Mutating a nanobody against a pyridoxamine 5'-phosphate oxidase family protein

Target, from Aeromicrobium terrae: MGRMIPTTRSPGVSTMSSIPEHRCWRLLSTTTVGRLAFATDDGIVILPVNFIELDRRIYVRTEPGSTIASLSEGFDDVAFEVDYHDDLNQSGWNVLVKCTARVAGITEAERALRSTGRLGPWAPGERPLMIVLTPRQISGRKVAMRRSPRRTPSIIDADVAGPLPSDPS

Starting nanobody: QVQLQESGGGLVQAGGSLRLSCVASGRSIEDMVGVWFRQAPGKERKFVAAIEGDKTLYAESVKGRFTISRDNAKNTVHLQMNSLKPEDTAVYYCHSYDPDTDDQYWGKGTQVTVSS

Structure prediction before any mutation:
């Protein structure tokens, strides 16, 4: 049972800090929607996508003939991003993954779909087209309000909502 | 050097059949995913079919008409195309990749033209 009611503390200074890689991966596992960015003949596109993270690879379901399906050709330079923000507390975080992309192998795509537990069985020959994003680099940033001039993290930083716990070591 | 060479394209009347072949050299394809794509004039390249081991995957528009297969002894992936339609007219590209290393290879493409 929580005893703290910290929302009326004095205004602090917003800070931005890096998120360690293992926490970035944990943040990705807490959501199912992200943003995918890549170059096309008509310029850079950014599209919202449902995704599955499994074993530090990112899987995106797509339809043949869609803009996202063009990634099945193999792209060296694709960006994937998830974020959360809380406008009331002026806090939030994002995770950026710089990736290569290709059509997912059939076995790995089946594993990813089954890992969600929410997808029903597929009829023979009705497997969806999946794109796998293989990360080259992952980074995260967070913004939190701080109340003290000293640089000791506070409980207020941990109250930045969203689905994320503090990093366990 | 890994190279993929397509063959078997050409001109065919609607309702006809063609068999495309993609011969790989420089590396065994047995543990790779084999894929066919196609690109109609002025359109983006689109997925057609894939094979990994004994498993296959097809685009909805070709399901039941096309069959992807592999001959590991000849290091070749095939696409048997039956009941061809004018909408199947495209350059067909062979693609292979190693799902463990992400090594990827492309052929130069072969033209398929289906006339009414």
């Amino acid at each position: 049972m929580g005893r703290m009611i910290p929302t009326t503390r004095s205004p602090g200074v917003s800070t931005m800090s890096s998120i360690p890689e293992h926490r970035c991966w944990r943040l990705l596992s807490t959501t199912t929607v992200g943003r995918l960015a890549f170059a096309t003949d008509d310029g850079i596109v950014i599209l919202p996508v449902n995704f599955i993270e499994l074993d530090r690879r990112i899987y995106v379901r797509t339809e043949p003939g869609s803009t996202i399906a063009s990634l099945s050709e193999g792209f060296d330079d694709v960006a994937f991003e998830v974020d959360y923000h809380d406008d009331l507390n002026q806090s939030g975080w994002n995770v950026l993954v710089k990736c290569t992309a290709r059509v997912a192998g059939i076995t790995e795509a089946e594993r990813a779909l089954r890992s969600t537990g929410r997808l029903g069985p597929w009829a023979p020959g009705e497997r969806p087209l999946m794109i796998v994003l293989t990360p080259r680099q992952i980074s995260g940033r967070k913004v939190a309000m701080r109340r003290s001039p000293r640089r000791t993290p506070s409980i207020i930083d941990a109250d930045v909502a969203g689905p994320l716990p503090s990093d366990p070591s | 050097q890994v190279q993929l060479q397509e063959s078997g394209g050409g001109l065919v009347q609607a309702g006809g059949s063609l068999r495309l072949s993609c011969v790989a050299s420089g590396r065994s394809i047995e543990d790779m995913v084999g894929v066919w794509f196609r690109q109609a004039p002025g359109k983006e390249r689109k997925f057609v079919a894939a094979i990994e081991g004994d498993k296959t995957l097809y685009a909805e528009s070709v399901k039941g008409r096309f069959t992807i297969s592999r001959d590991n002894a000849k290091n070749t992936v095939h696409l048997q195309m039956n009941s061809l339609k004018p909408e199947d007219t495209a350059v067909y590209y062979c693609h292979s990749y190693d799902p463990d290393t992400d090594d990827q290879y492309w052929g130069k493409g072969t033209q398929v033209t289906v006339s009414s």

The site centres on target residues R102 to E110. From the nanobody's CDR2 loop, E52, K55 and L57 gather around target I106. In CDR3, Y97 lies along target R102 to G105, while D102 pairs with target R57 and R102. Framework residues F37, R45 and F47 cover target S72, E73 and L129.

All structures and outcomes here are computed, and none has been checked by experiment. Numbering is sequential along each chain and follows no antibody scheme. Mutations are always in the nanobody, and each variant is built from and compared with the incumbent, the best design so far.

1. What does K55N do in CDR2? Result: It is predicted to be deleterious. K55 rests against target I106 and forms a salt bridge with target E110, whereas the variant cannot be placed reliably. Asparagine probably lacks the reach and charge for that pairing.

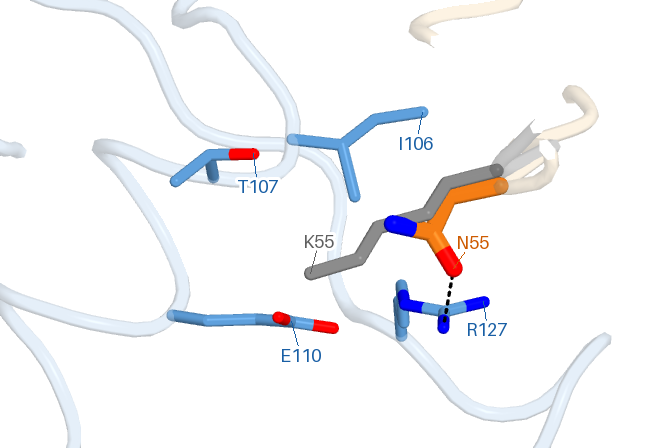
K55N near target I106, E110 and R127, with the old side chain gray, the new one orange and target residues blue. Throughout, dashed lines are the polar contacts of just the one model drawn; the text counts only contacts that most of the models share.

2. How does K55S fare at the same position? Result: Serine is also predicted to be deleterious. No dependable pose emerges, and a second short, uncharged replacement supports the inference that lysine's length or charge matters.

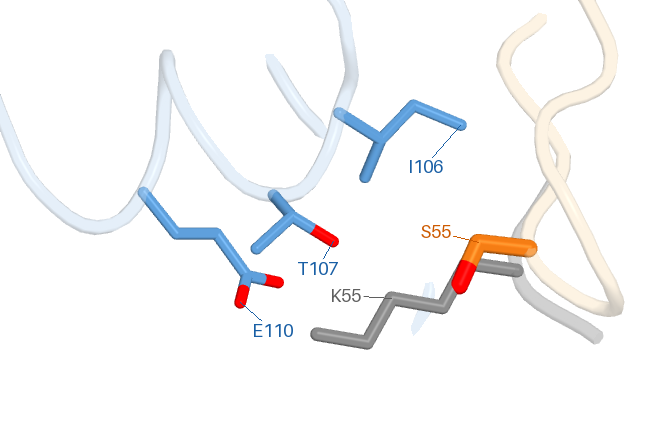
K55S beside target I106, T107 and E110.

3. What follows from D102Y in CDR3? Result: The prediction is deleterious. Aspartate forms salt bridges with target R57 and R102 and a hydrogen bond with target T134. The variant's placement is uncertain, but a bulky, uncharged ring plausibly fits this polar cluster poorly.

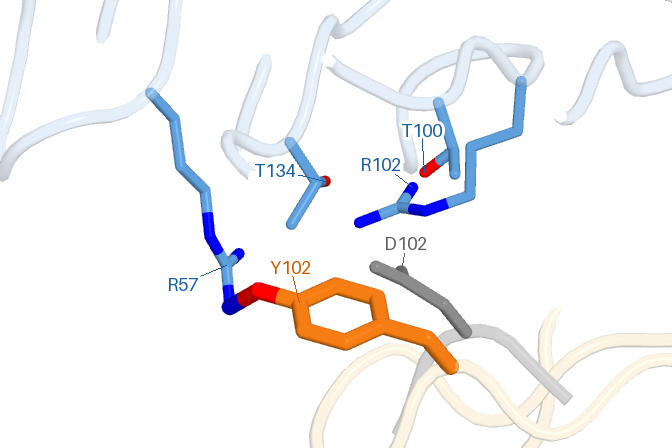
D102Y among target R57, T100, R102 and T134.

4. How does E52Q/T56D compare? Result: The pair is predicted to be deleterious. In the incumbent, E52 hydrogen-bonds to the backbone of target I106 and T107, and the backbone of T56 bonds to target R127. The variant moves a negative charge along CDR2 and has no reliable pose, so neither mutation can be singled out.

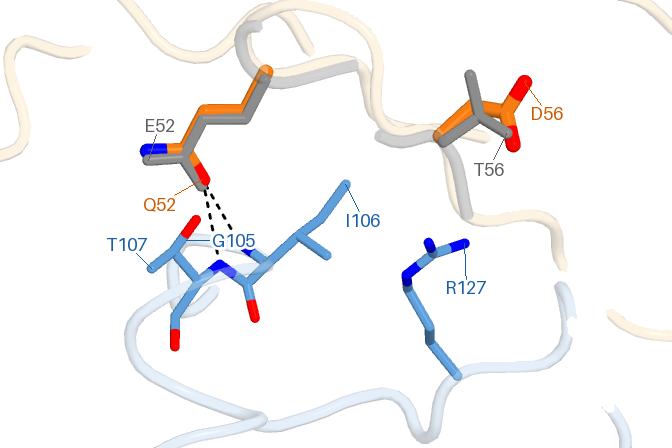
E52Q/T56D with target G105, I106, T107 and R127.

5. What is the effect of L57A? Result: This mutation is predicted to be deleterious, and the starting design remains the incumbent. Leucine lies against target I106 and R127. Alanine likely offers too little nonpolar surface there, and the variant's position is unresolved.

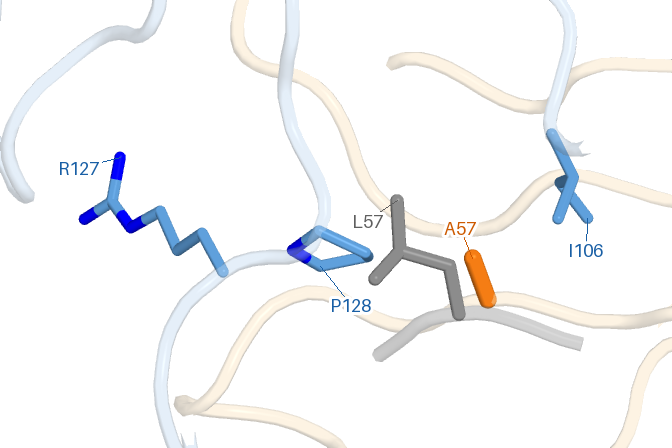
L57A near target I106, R127 and P128.

6. What does V33Y do in CDR1? Result: It is predicted to be beneficial, and the variant becomes the incumbent. Valine only grazes target G105, while tyrosine packs against it, perhaps because glycine leaves backbone exposed to a ring. Elsewhere, E52 gains packing with target T107 and Q104 with target R102, although A59 leaves target P64 and E44 approaches the like-charged target E73.

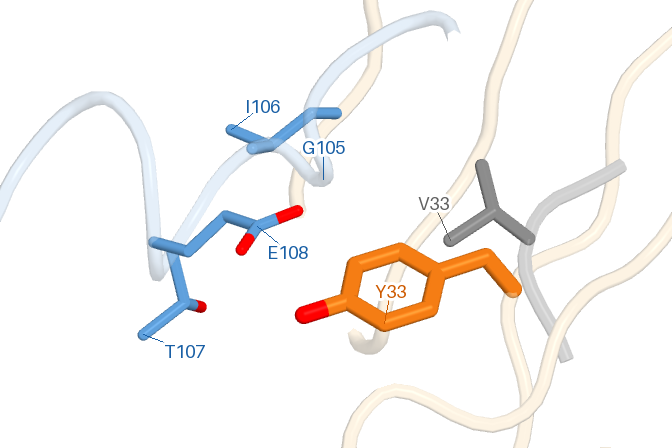
V33Y alongside target G105 to E108.

7. How does Y33V/E52W fare? Result: The combination is predicted to be strongly deleterious. It removes both the ring on target G105 and the glutamate bonded to target I106 and T107, leaving no trustworthy pose. Since valine is compatible with the starting interface, tryptophan probably contributes to the damage.

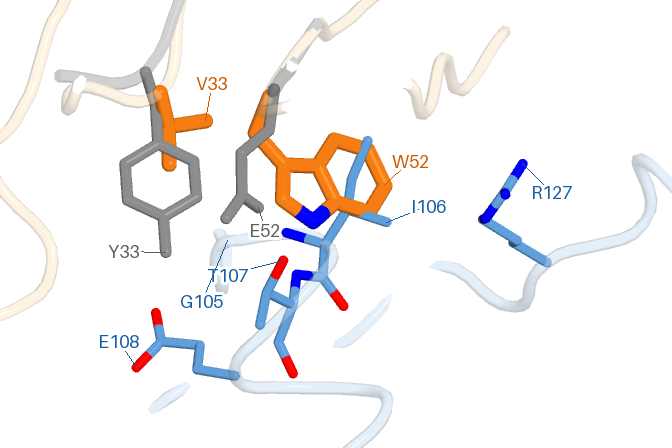
Y33V/E52W laid onto the earlier design's pose, near target G105, I106 and T107.

8. What happens with I51Y/L57G? Result: A strongly deleterious effect is predicted. I51 has no consistent target contact, but L57 now touches target I106, R127 and L129. The variant cannot be positioned with confidence. Losing leucine is a plausible cause, though tyrosine could also disturb the loop.

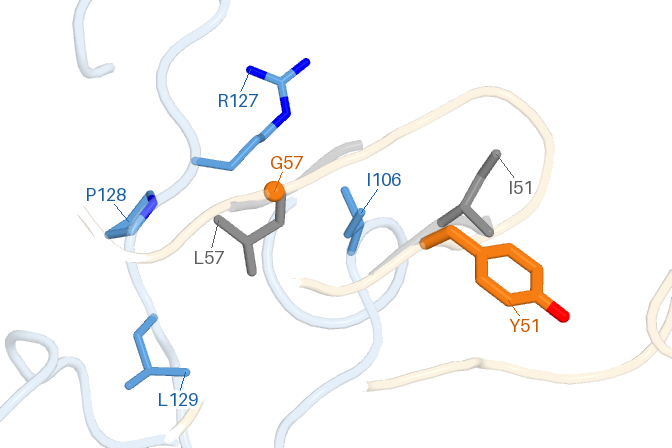
I51Y/L57G with target I106, R127 and L129.

9. How does Y97F/D102Y compare? Result: Together they are predicted to be strongly deleterious. Y97 lies against target R102 and G105 and hydrogen-bonds to the latter's backbone. Phenylalanine lacks its hydroxyl, while D102Y again removes the charge facing the target arginines. With the pose uncertain, their shares of the loss are unknown.

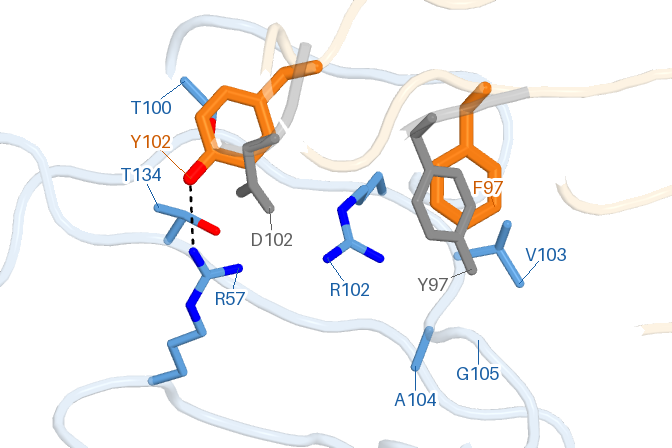
Y97F/D102Y near target R57, R102, G105 and T134.

10. What does E52Y do alone? Result: It is predicted to be strongly deleterious. Glutamate hydrogen-bonds to the target backbone at I106 and T107 and to the side chain of T107. No convincing pose remains, suggesting that a ring cannot replace a carboxylate among these closely spaced donors.

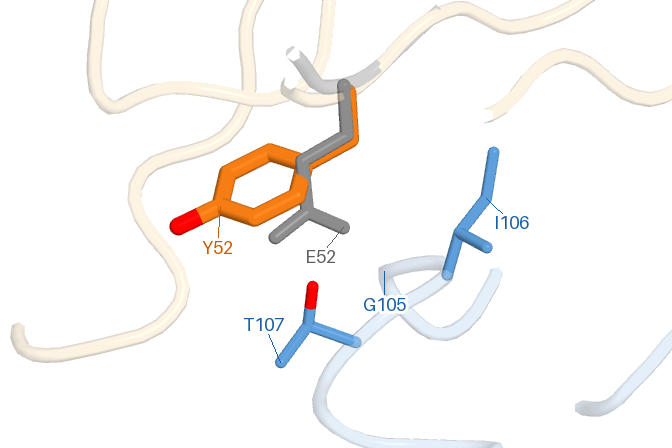
E52Y laid onto the earlier design's pose, beside target G105, I106 and T107.

11. What follows from Y33R? Result: Arginine is predicted to be strongly deleterious. The ring against target G105 gives way to a long, positive side chain, and the variant has no settled placement. This spot may favor uncharged packing, possibly because target R102 is nearby.

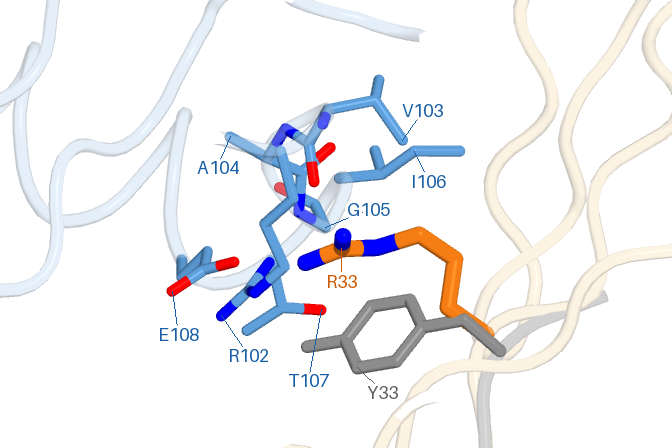
Y33R laid onto the earlier design's pose, along target R102 to E108.

12. How does A50F/Y97H fare? Result: The prediction is deleterious. Alanine scarcely reaches target I106, whereas phenylalanine contacts target V103, G105 and I106. Histidine stays against target R102, but its other packing and its hydrogen bond shift from target G105 to V103. L57 loses target I106 and Q104 loses target R102, so the added bulk may displace useful contacts.

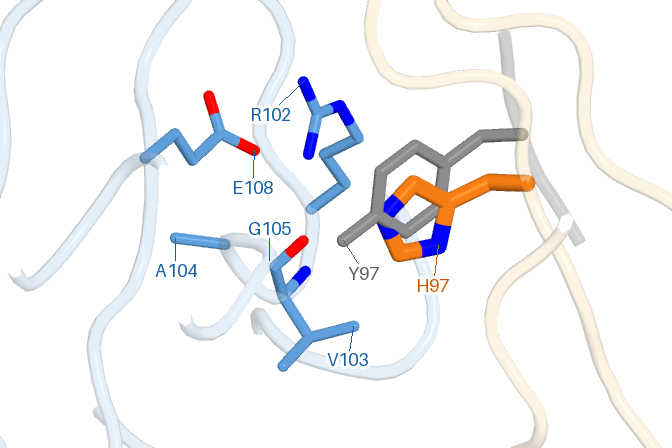
The Y97H mutation near target R102, V103 and G105.

13. What is the effect of K55H/Q104W? Result: This pair is predicted to be strongly deleterious. K55 contacts target I106, E110 and R127, and Q104 rests on target R102. The variant's contacts cannot be assigned reliably. Loss of the salt bridge would fit the earlier K55 mutations, but tryptophan may contribute too.

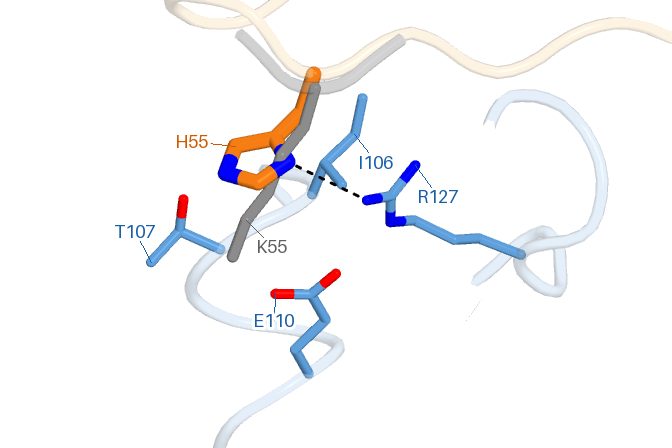
The K55H mutation beside target I106, E110 and R127.

14. What happens with P99S/D102N? Result: The pair is predicted to be beneficial, and both mutations join Y33 in the incumbent. Proline only brushes target R57, while the backbone of S99 hydrogen-bonds to it. N102 gives up the salt bridges but hydrogen-bonds to target T100, R102 and T134, and E44 no longer sits close to target E73. A more flexible loop and an amide that both donates and accepts bonds may suit this patch, though neither mutation is tested alone.

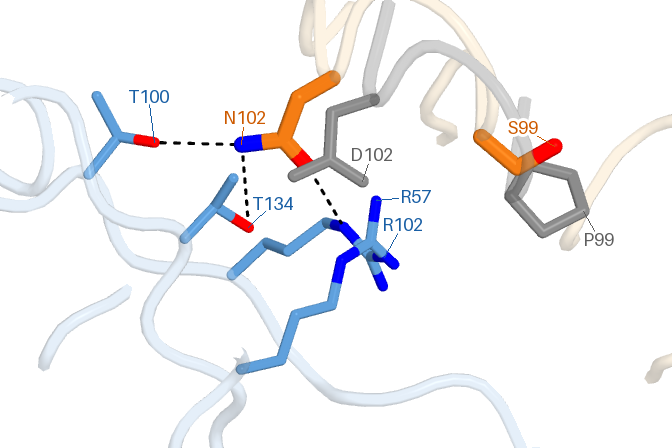
P99S/D102N among target R57, T100, R102 and T134.

15. How does L57S/N102D compare? Result: It is predicted to be strongly deleterious. The variant replaces the leucine against target I106, R127 and L129, restores aspartate at 102, and yields no dependable pose. Earlier incumbents accommodate aspartate, making the small, polar serine the likelier cause.

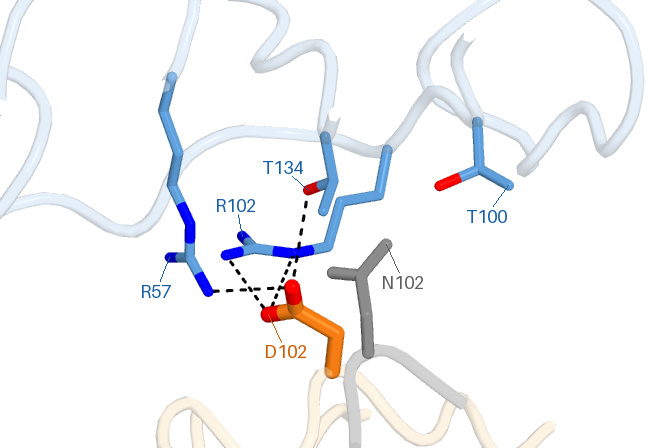
The N102D mutation with target R57, T100, R102 and T134.

16. What does Y33V/A50P do? Result: A deleterious effect is predicted. Proline makes fuller contact with target I106 than alanine does, but valine only skims target G105. E52 loses packing with target I106, T56 its bond to target R127, and L57 its contact with target L129, suggesting that CDR2 sits less snugly.

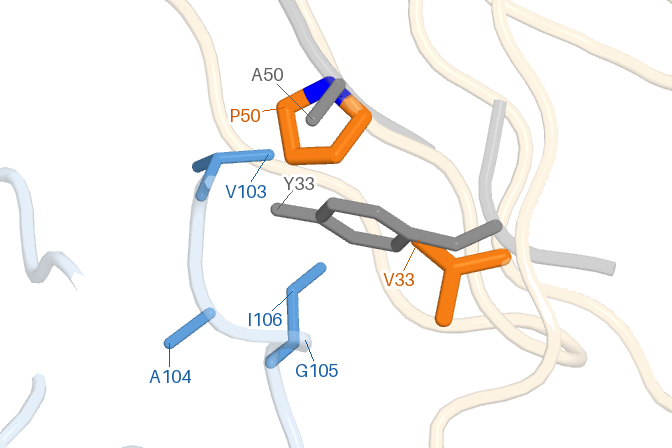
Y33V/A50P alongside target V103 to I106.

17. What does Y33V/Y97L do? Result: It is predicted to be strongly beneficial, and the variant becomes the incumbent. Valine now packs against target G105, as Y33 did. Leucine keeps the contact with target R102 but gives up those Y97 made with target G105. The backbones of S99 and D100 gain hydrogen bonds to target R102 and R57 respectively, and S99 meets target E108, while N102 loses its bond to target T100. Two smaller side chains may let CDR3 settle closer, but leucine's own share is not isolated.

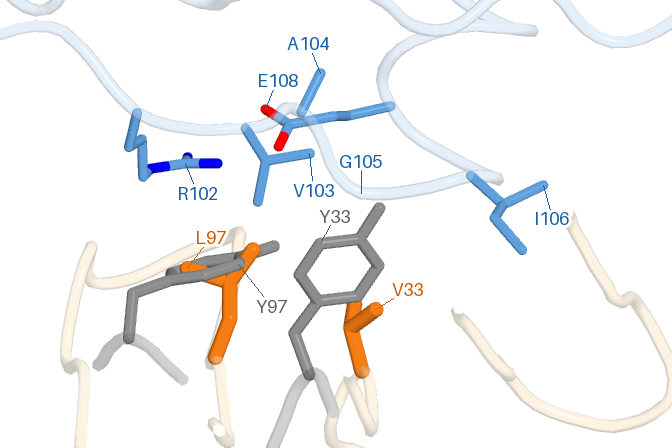
Y33V/Y97L near target R102, G105 and E108.

18. How does V33L/L57F fare? Result: The pair is predicted to be strongly deleterious, so the incumbent stands. It enlarges the side chains facing target G105 and target I106, R127 and L129, and no reliable pose results. Crowding is possible, although position 33 accepts tyrosine in an earlier setting.

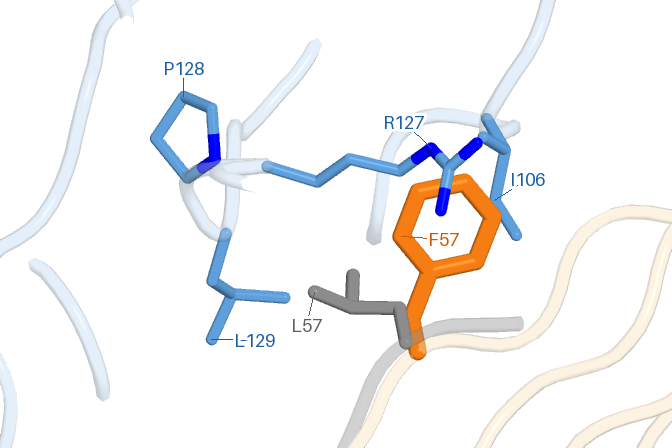
The L57F mutation laid onto the earlier design's pose, near target I106, R127 and L129.

The best design overall is variant 17. It differs from the start by Y97L/P99S/D102N, a combination predicted to be strongly beneficial, and its interface is modelled with confidence.

Final nanobody: QVQLQESGGGLVQAGGSLRLSCVASGRSIEDMVGVWFRQAPGKERKFVAAIEGDKTLYAESVKGRFTISRDNAKNTVHLQMNSLKPEDTAVYYCHSLDSDTNDQYWGKGTQVTVSS

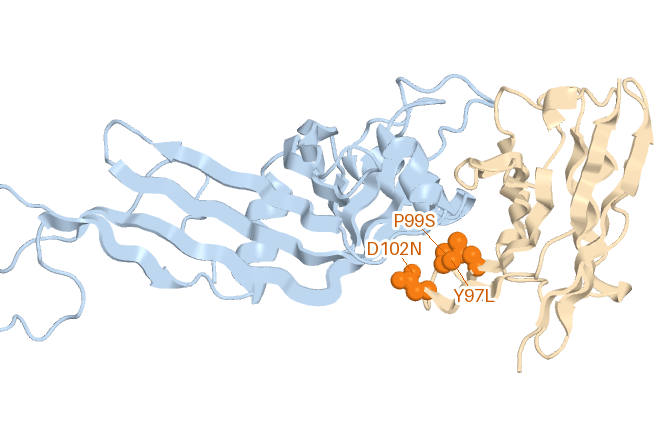
The final complex, with the target pale blue, the nanobody pale orange and the Y97L/P99S/D102N side chains as orange spheres.

Against this target, the predictions favor keeping three CDR2 side chains: a carboxylate at 52 for the target backbone at I106 and T107, a long positive residue at 55 for target E110, and leucine at 57 against target I106, R127 and L129. The framework aromatics F37 and F47 add packing around target V103, though neither is varied.

In CDR3, they favor aliphatic L97 together with small, polar S99 and neutral N102, meeting target R57, R102 and T134 through packing and hydrogen bonds without needing salt bridges. Position 33 does best with an uncharged side chain that reaches target G105: tyrosine alongside Y97, or valine in the best design. The predictions argue against shortening 55 or 57, placing aromatic rings at 52 or 102, and putting arginine at 33. Larger residues at 50, tried only in pairs, add local contact but come with losses elsewhere.